# Fitting a Minibinder to a GST-like Protein

How does a small protein cover a surface that is oily in one place and charged in the next? Our target, a glutathione S-transferase (GST)-like protein, poses that problem with a largely helical site where aromatic and aliphatic side chains lie among serines and arginines.

Here is the target: MPAEVILYHWEPNANSGKPMLTLAEKGVEYESRYTDLLNFDQHRPEYLKMNPLGTIPVMTHGDRVLTESTAIMEYVNEAFEGPQLMPASPVERQQVRWWMKFMDQWLAPSFSMIGWSIFVGPSVRARNPEDLEAAIKRIPMAERRMAWRKALYNQFSAEELAESQRRVTKGIRILEEKLSQSTWLVGEQYTLADINGFNLAYALPLSQPDLSNDQKTPHIMEWLRKIYERPATKKTWALGRTELTRRVKILERGETA

And here is our 63-residue starting minibinder: MFDFDKLSNSKKKELLALFFAYEADDMGVFVVDNKDGSDSVVVVEHDEDGKPVEFIFTFPKDN

Modelled complex:
């Protein structure tokens, strides 16, 4: 008997979007279980039994429990029929995984640091520090308390920020150069690299408009628009429930970024 | 360097919510339309008992 597929997910523009889009591209029917972070569904005992880290997403396939969004993507591509999202040759498979690591390990941490410092910092420092410190103290994970405190007390160094911005700038150049040479990140085949990359990179023209736009990065913009207009992407983003997954107007044909 | 403070309130709200949505494998983020015309980005962390720890950032509507 075919095993049932259930995905516990949140918004498609968060890490949940990676397996959601992969499942949609494969044409896999699954039960969408929207896991409401506002009602703390991920802290319920039955969820924590599946994933002790309490992170989202989690996929079940029969009695198998699968965690970590990027690892779930590889499982979905291998376990189900449908369009192949990994190339056959070892060198191209290495390139797919290289791009996935580049996004997850080079680019994303630099955005995280910029986001904590540049976006969060001003917002928390406009508030009463005693109230914020009382809230921060209640957070169990020390690394998360540290991120909030560094934002509150303006403790991100100029050197750290400059390095993060340097990596983002270099990452944008690497992406643009590659996409000037091929339709997709790995040649002419749409792969897990593109799905994984889109999940972070769609935000580049929004958060880095001086570096990523139609004039400076026309190939990134075309690549984003190609992914954004795919039926699987539209199906995936339709499962979002908040304005976070609303229409991204600059990615539609005829709009200027 | 990107100057967050010079952005419109609508853009500040958008970027803050976008950042937390990407960052948030284990915390909640949503936007609330307040009755006075302002909007709030609400970020929800959790204590050891699983109870909410809320960080609320309120942005007046742009003129």
């Amino acid at each position: 008997m075919p095993a049932e597929v259930i995905l516990y997910h949140w918004e498609p523009n968060a890490n949940s979007g990676k397996p959601m889009l992969t499942l949609a591209e494969k044409g896999v029917e699954y039960e969408s279980r929207y896991t409401d972070l506002l009602n703390f569904d991920q802290h319920r005992p039955e969820y924590l039994k599946m994933n002790p880290l309490g992170t989202i997403p989690v996929m079940t396939h029969g009695d198998r429990v699968l965690t970590e969004s990027t690892a779930i993507m590889e499982y979905v591509n291998e376990a189900f029929e449908g369009p192949q999202l990994m190339p056959a040759s070892p060198v191209e498979r290495q390139q797919v995984r290289w791009w996935m690591k580049f996004m997850d390990q080079w680019l994303a941490p630099s955005f995280s640091m910029i986001g904590w410092s540049i976006f969060v910092g001003p917002s928390v420092r406009a508030r009463n520090p005693e109230d914020l410190e009382a809230a921060i103290k209640r957070i169990p994970m020390a690394e998360r308390r540290m991120a909030w405190r560094k934002a509150l007390y303006n403790q991100f160094s100029a050197e750290e920020l400059a390095e993060s911005q340097r990596r983002v700038t270099k990452g944008i150049r690497i992406l643009e150069e590659k996409l000037s040479q091929s339709t997709w990140l790995v040649g002419e085949q749409y792969t897990l690299a593109d799905i994984n990359g889109f999940n972070l990179a769609y935000a580049l023209p929004l958060s880095q408009p001086d570096l990523s736009n139609d004039q400076k990065t026309p190939h990134i913009m075309e690549w984003l628009r190609k992914i954004y207009e795919r039926p699987a992407t539209k199906k995936t983003w339709a499962l979002g429930r908040t304005e976070l997954t609303r229409r991204v107007k600059i990615l539609e044909r005829g709009e200027t970024a | 360097m990107f100057d967050f403070d010079k952005l419109s309130n609508s853009k500040k709200k958008e970027l803050l919510a976008l950042f937390f949505a990407y960052e948030a494998d284990d915390m909640g983020v949503f936007v609330v339309d307040n009755k006075d015309g302002s909007d709030s980005v609400v970020v929800v962390e959790h204590d050891e008992d699983g109870k909410p720890v809320e960080f609320i950032f309120t942005f007046p509507k742009d003129n």

Every structure and outcome we discuss is computed, so experiments might tell a different story. Each variant carries substitutions in the binder and is compared with the current lead, initially this starting design.

## 1. Positions 11 and 23

We begin in the binder's helix, with K to F at position 11 and E to D at position 23. The lysine hydrogen-bonds to the backbone of target L206, the glutamate to target S112 and W116.

This variant is predicted to associate less readily than the current lead, so we leave it. The aspartate keeps both hydrogen bonds, but the phenylalanine only grazes L206. The lysine's lost bond may be the cost, though the shorter acid could contribute.

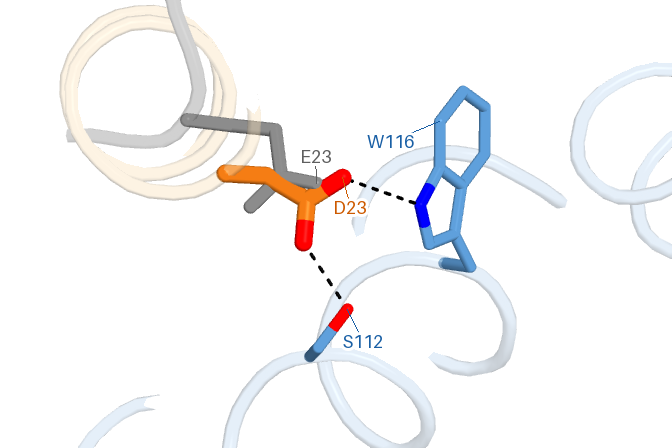
E to D at position 23 beside target S112 and W116, with the old side chain gray, the new one orange and target residues blue. In every panel, a dashed line is a polar contact in that particular model; the discussion ignores those that don't recur across predictions.

## 2. Positions 22 and 23

Next come Y to Q at position 22 and E to M at position 23. The helical tyrosine rests against target A108 and L200, while the glutamate bonds to S112 and W116.

Predicted affinity is essentially unaltered, and the lead stays. Glutamine bonds to the target backbone at N199 and L200; methionine touches W116 but gives up both hydrogen bonds. A gain and a loss may be cancelling.

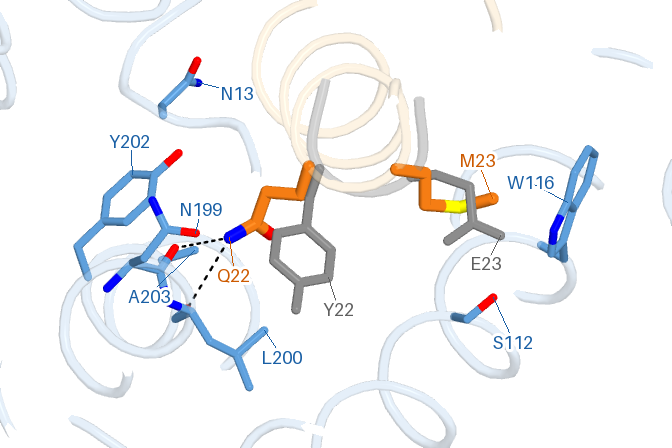
Y to Q at position 22 and E to M at position 23, near target S112, W116, N199 and L200.

## 3. Position 29

On the first strand, consider V to A at position 29, where valine contacts target W10.

In the model, this variant performs on par with the current lead and is not adopted. Alanine scarcely reaches W10, suggesting that this particular contact contributes little.

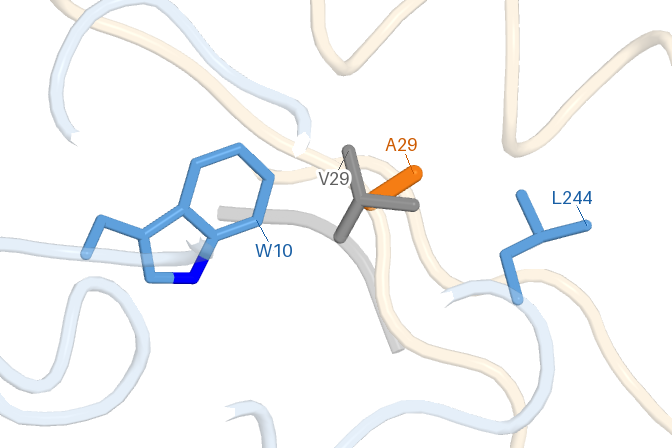
V to A at position 29, with target W10 and L244.

## 4. Positions 50 and 52

The third strand receives G to R at position 50 and P to I at position 52. Glycine just brushes target F40 and H43; proline meets F40 and bonds through its backbone to target R138.

The pair seems to hurt predicted binding badly, and we drop it. Yet isoleucine retains the proline's contacts, and arginine adds a bond to the H43 backbone. A few contacts disappear elsewhere, but the local ones don't explain the result. Perhaps glycine and proline support the backbone's shape here.

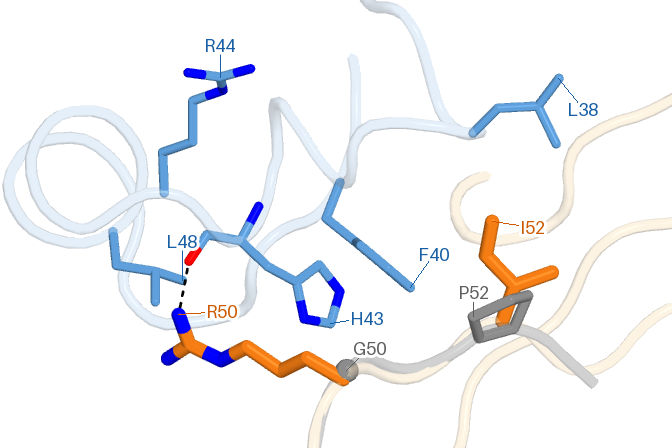
G to R at position 50 and P to I at position 52, near target F40 and H43.

## 5. Positions 48 and 52

Now take E to L at position 48 and P to Y at position 52. The loop glutamate lies against target P140, and the proline engages F40 and R138.

Our model gives a looser binder than the current lead, so neither stays. Leucine keeps P140 and gains a backbone bond to R138, while tyrosine keeps F40 but loses the R138 bond. Both proline replacements accompany setbacks, although neither is tested alone.

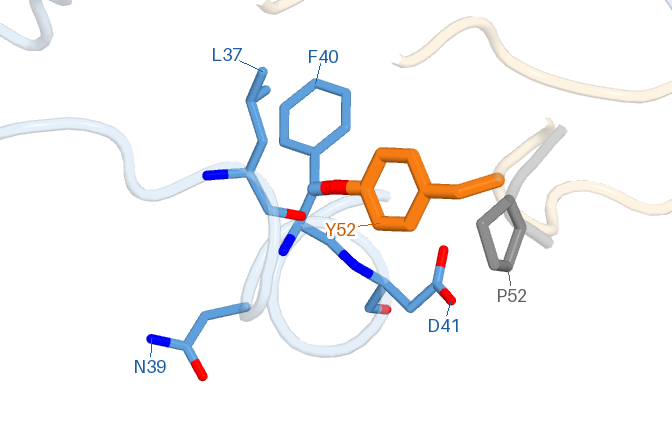
P to Y at position 52, with target N39, F40 and D41.

## 6. Positions 2 and 53

Here we have F to I at position 2 and V to I at position 53. The phenylalanine, in the opening loop, touches target F119 and P209; the third-strand valine touches target A135 and R138.

This variant is predicted to associate more readily and becomes the current lead. Binder I2 sits against target S207 and P209, while binder I53 adds target I139 to its neighbours. Its extra carbon may fill a hydrophobic gap, but either substitution could be responsible.

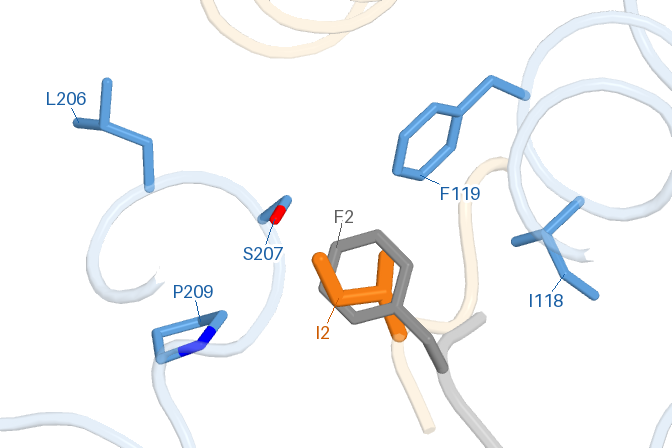
F to I at position 2, with target F119, S207 and P209.

## 7. Position 22

We return to Y to Q at position 22, this time alone. Recall that the ring meets target A108 and L200.

Predicted affinity is improved, and glutamine joins the lead. It hydrogen-bonds to the backbone of target N199, and a slimmer, flexible side chain may simply fit better here. This also hints that methionine at binder position 23 offsets a benefit in variant 2.

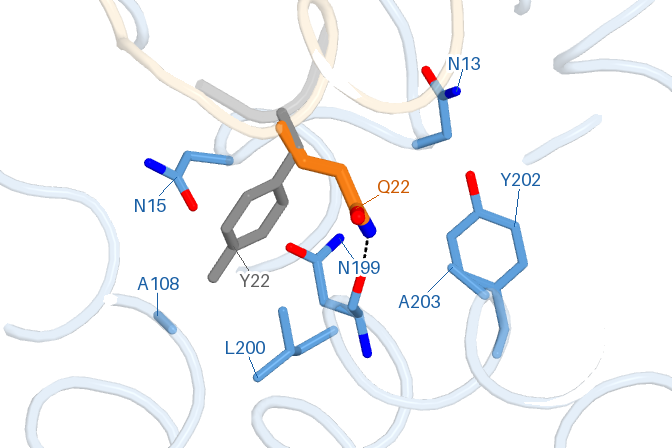
Y to Q at position 22, with target A108, N199 and L200.

## 8. Position 45

What about E to W at position 45? This second-strand glutamate touches target I139, forms a salt bridge with R144 and hydrogen-bonds to W148.

In the model, the variant performs far worse than the current lead, so glutamate stays. Tryptophan touches all three residues but makes neither polar interaction. The likely lesson is that bulk cannot replace a well-placed negative charge beside this arginine.

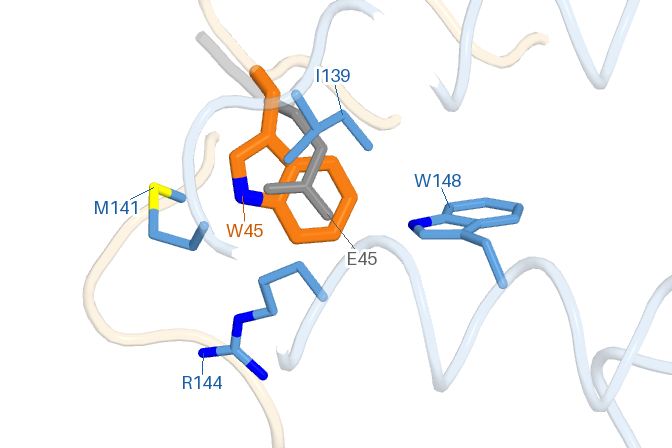
E to W at position 45, with target I139, R144 and W148.

## 9. Positions 2 and 19

We now pair I to V at position 2 with F to I at position 19. In this lead, the isoleucine contacts target F119 and S207. The helical phenylalanine nestles among target S112, G115, W116, F119 and V120.

These substitutions seem to hurt predicted binding and are set aside. Valine touches target F119 and P209, while binder I19 reaches only G115 and F119. An underfilled pocket is the probable cause, though valine may share the blame.

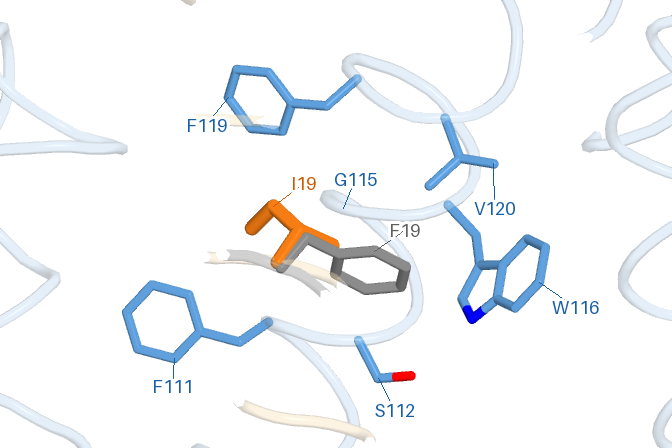
F to I at position 19, with target S112, G115, W116, F119 and V120.

## 10. Positions 2 and 20

Next are I to L at position 2 and F to W at position 20. The isoleucine again starts beside target F119 and S207; the helical phenylalanine meets target W116, V120 and W148.

The result is modelled as a looser binder, and the current lead stands. Leucine adds target P209, and tryptophan keeps the old ring's partners, so these contacts offer no clear explanation. Binder E23 loses some contact with target W116, possibly through crowding.

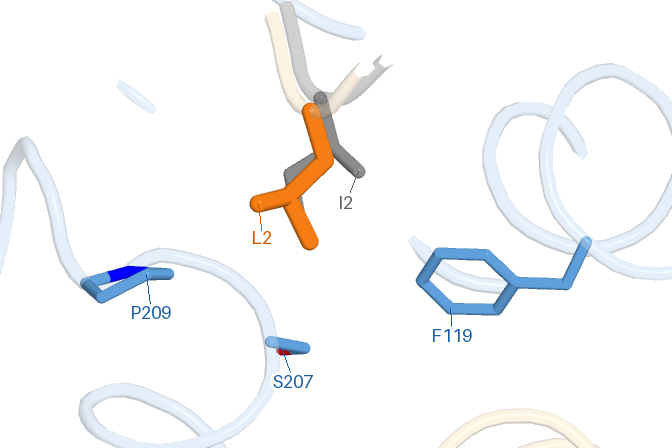
I to L at position 2, with target F119, S207 and P209.

## 11. Positions 28 and 57

Turn to the strands, with G to V at position 28 and F to N at position 57. Glycine hardly reaches target W10 and L37, while phenylalanine lies across target S123, V124, R127 and W148.

This variant is expected to associate less readily than the current lead and goes no further. Valine now contacts W10 and L37, but asparagine retains only S123. Losing the ring's broad coverage plausibly outweighs anything valine adds.

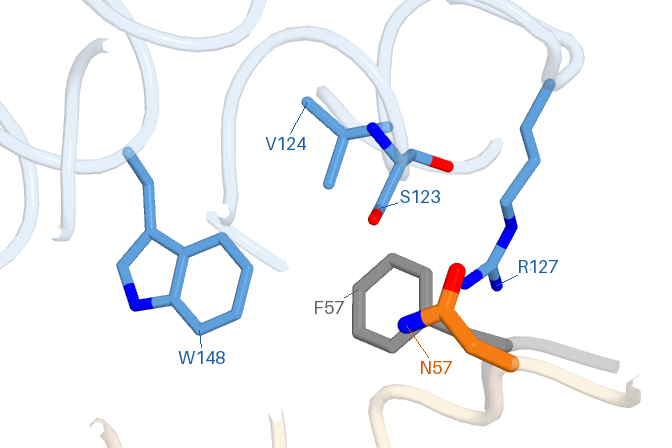
F to N at position 57, with target S123, V124, R127 and W148.

## 12. Positions 20 and 26

Consider F to Q at position 20 with D to K at position 26. The ring sits among target W116, V120 and W148, and the loop aspartate forms a salt bridge with target R144.

Predicted affinity is severely compromised, so we keep neither. Glutamine loses both tryptophans, and lysine trades the salt bridge for contact with target M141. Lost aromatic packing and a positive charge near arginine could each be costly.

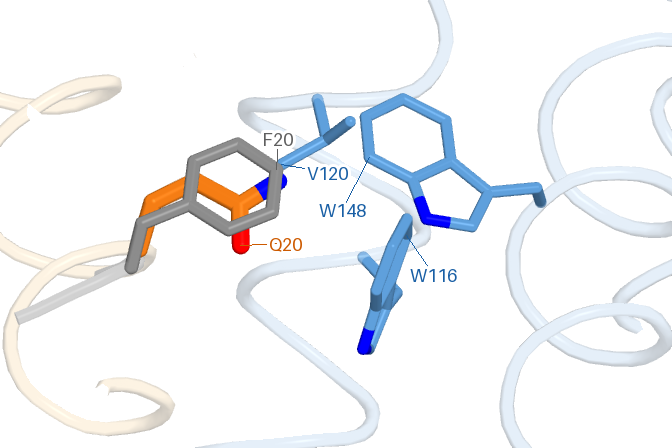
F to Q at position 20, with target W116, V120 and W148.

## 13. Positions 22 and 30

Now we make Q to M at position 22 and F to T at position 30. Glutamine bonds to the backbone of target N199, and the first-strand phenylalanine touches target L38.

In the model, this variant performs better than the current lead and replaces it. Methionine settles against target L200, Y202 and A203, while threonine still reaches L38. Flexible hydrophobic packing may more than repay the lost hydrogen bond, although we cannot separate the two substitutions.

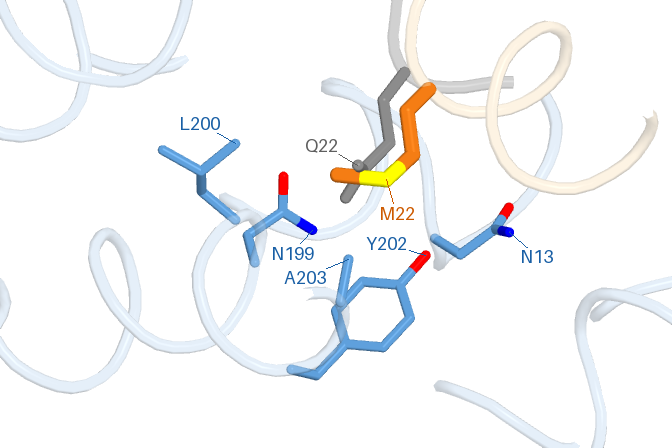
Q to M at position 22, with target N199, L200, Y202 and A203.

## 14. Position 18

One helical turn away comes L to F at position 18. Leucine leans on target Y202 and L206.

This substitution seems to hurt predicted binding, so leucine remains. Phenylalanine keeps Y202 but exchanges L206 for target A203, suggesting that a flat ring matches this surface less well than a branched chain.

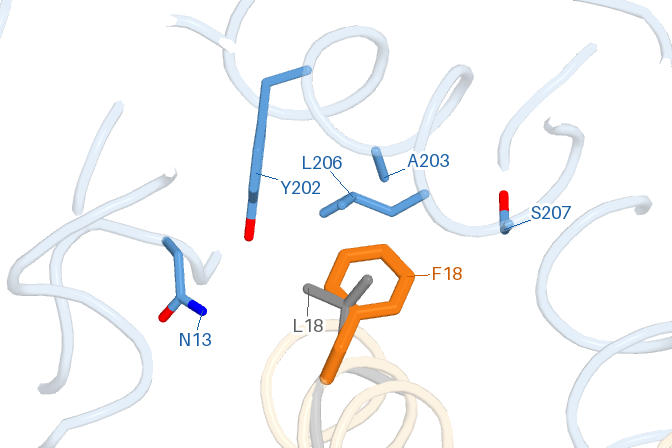
L to F at position 18, with target Y202, A203 and L206.

## 15. Positions 23 and 47

Take E to L at position 23 and D to Q at position 47. The glutamate hydrogen-bonds to target S112 and W116; the second-strand aspartate forms a salt bridge with target R138.

The prediction is a far looser binder than the current lead, which we retain. Leucine makes only glancing contact, and glutamine stays beside R138 without pairing charges. Removing these polar interactions probably explains the drop, though their shares are unknown.

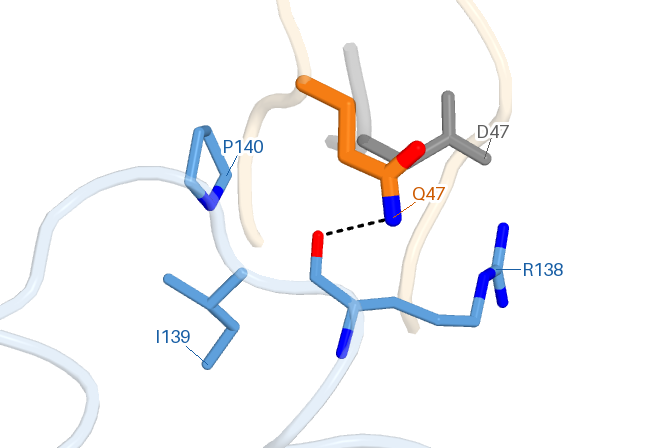
D to Q at position 47, with target R138, I139 and P140.

## What this target wants

Variant 13 is our best design, with a confidently modelled interface and far better predicted binding than the start. It carries I2, M22, T30 and I53: MIDFDKLSNSKKKELLALFFAMEADDMGVTVVDNKDGSDSVVVVEHDEDGKPIEFIFTFPKDN

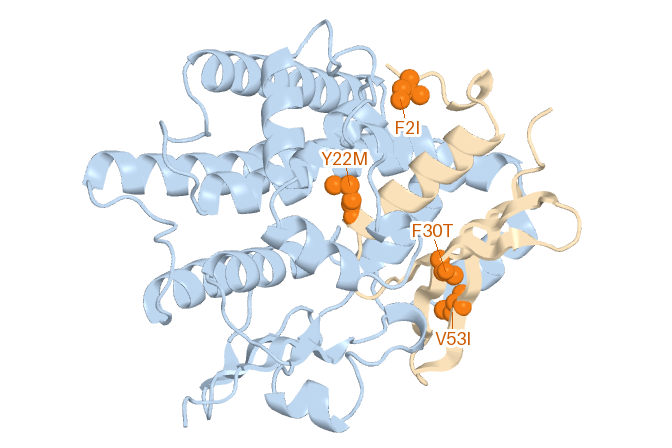
The final complex, with the target pale blue, the binder pale orange and side chains that differ from the start as orange spheres.

The predictions favor a hydrophobic face on the binder's helix: phenylalanines at 19 and 20 around target W116 and V120, leucine at 18, and a flexible side chain, preferably methionine, at 22. On the strands, they favor keeping binder F57, with the unvaried F55 also covering target W148. Isoleucines at 2 and 53 are favored as a pair, while positions 29 and 30 tolerate smaller residues.

They also favor acids at specific places: binder E45 facing target R144 and, on evidence from paired substitutions, binder E23 facing target S112 and W116 and binder D47 facing target R138. They discourage removing those acids, enlarging position 18 and, more tentatively, resizing the helix's phenylalanines, making position 26 positive or replacing binder P52.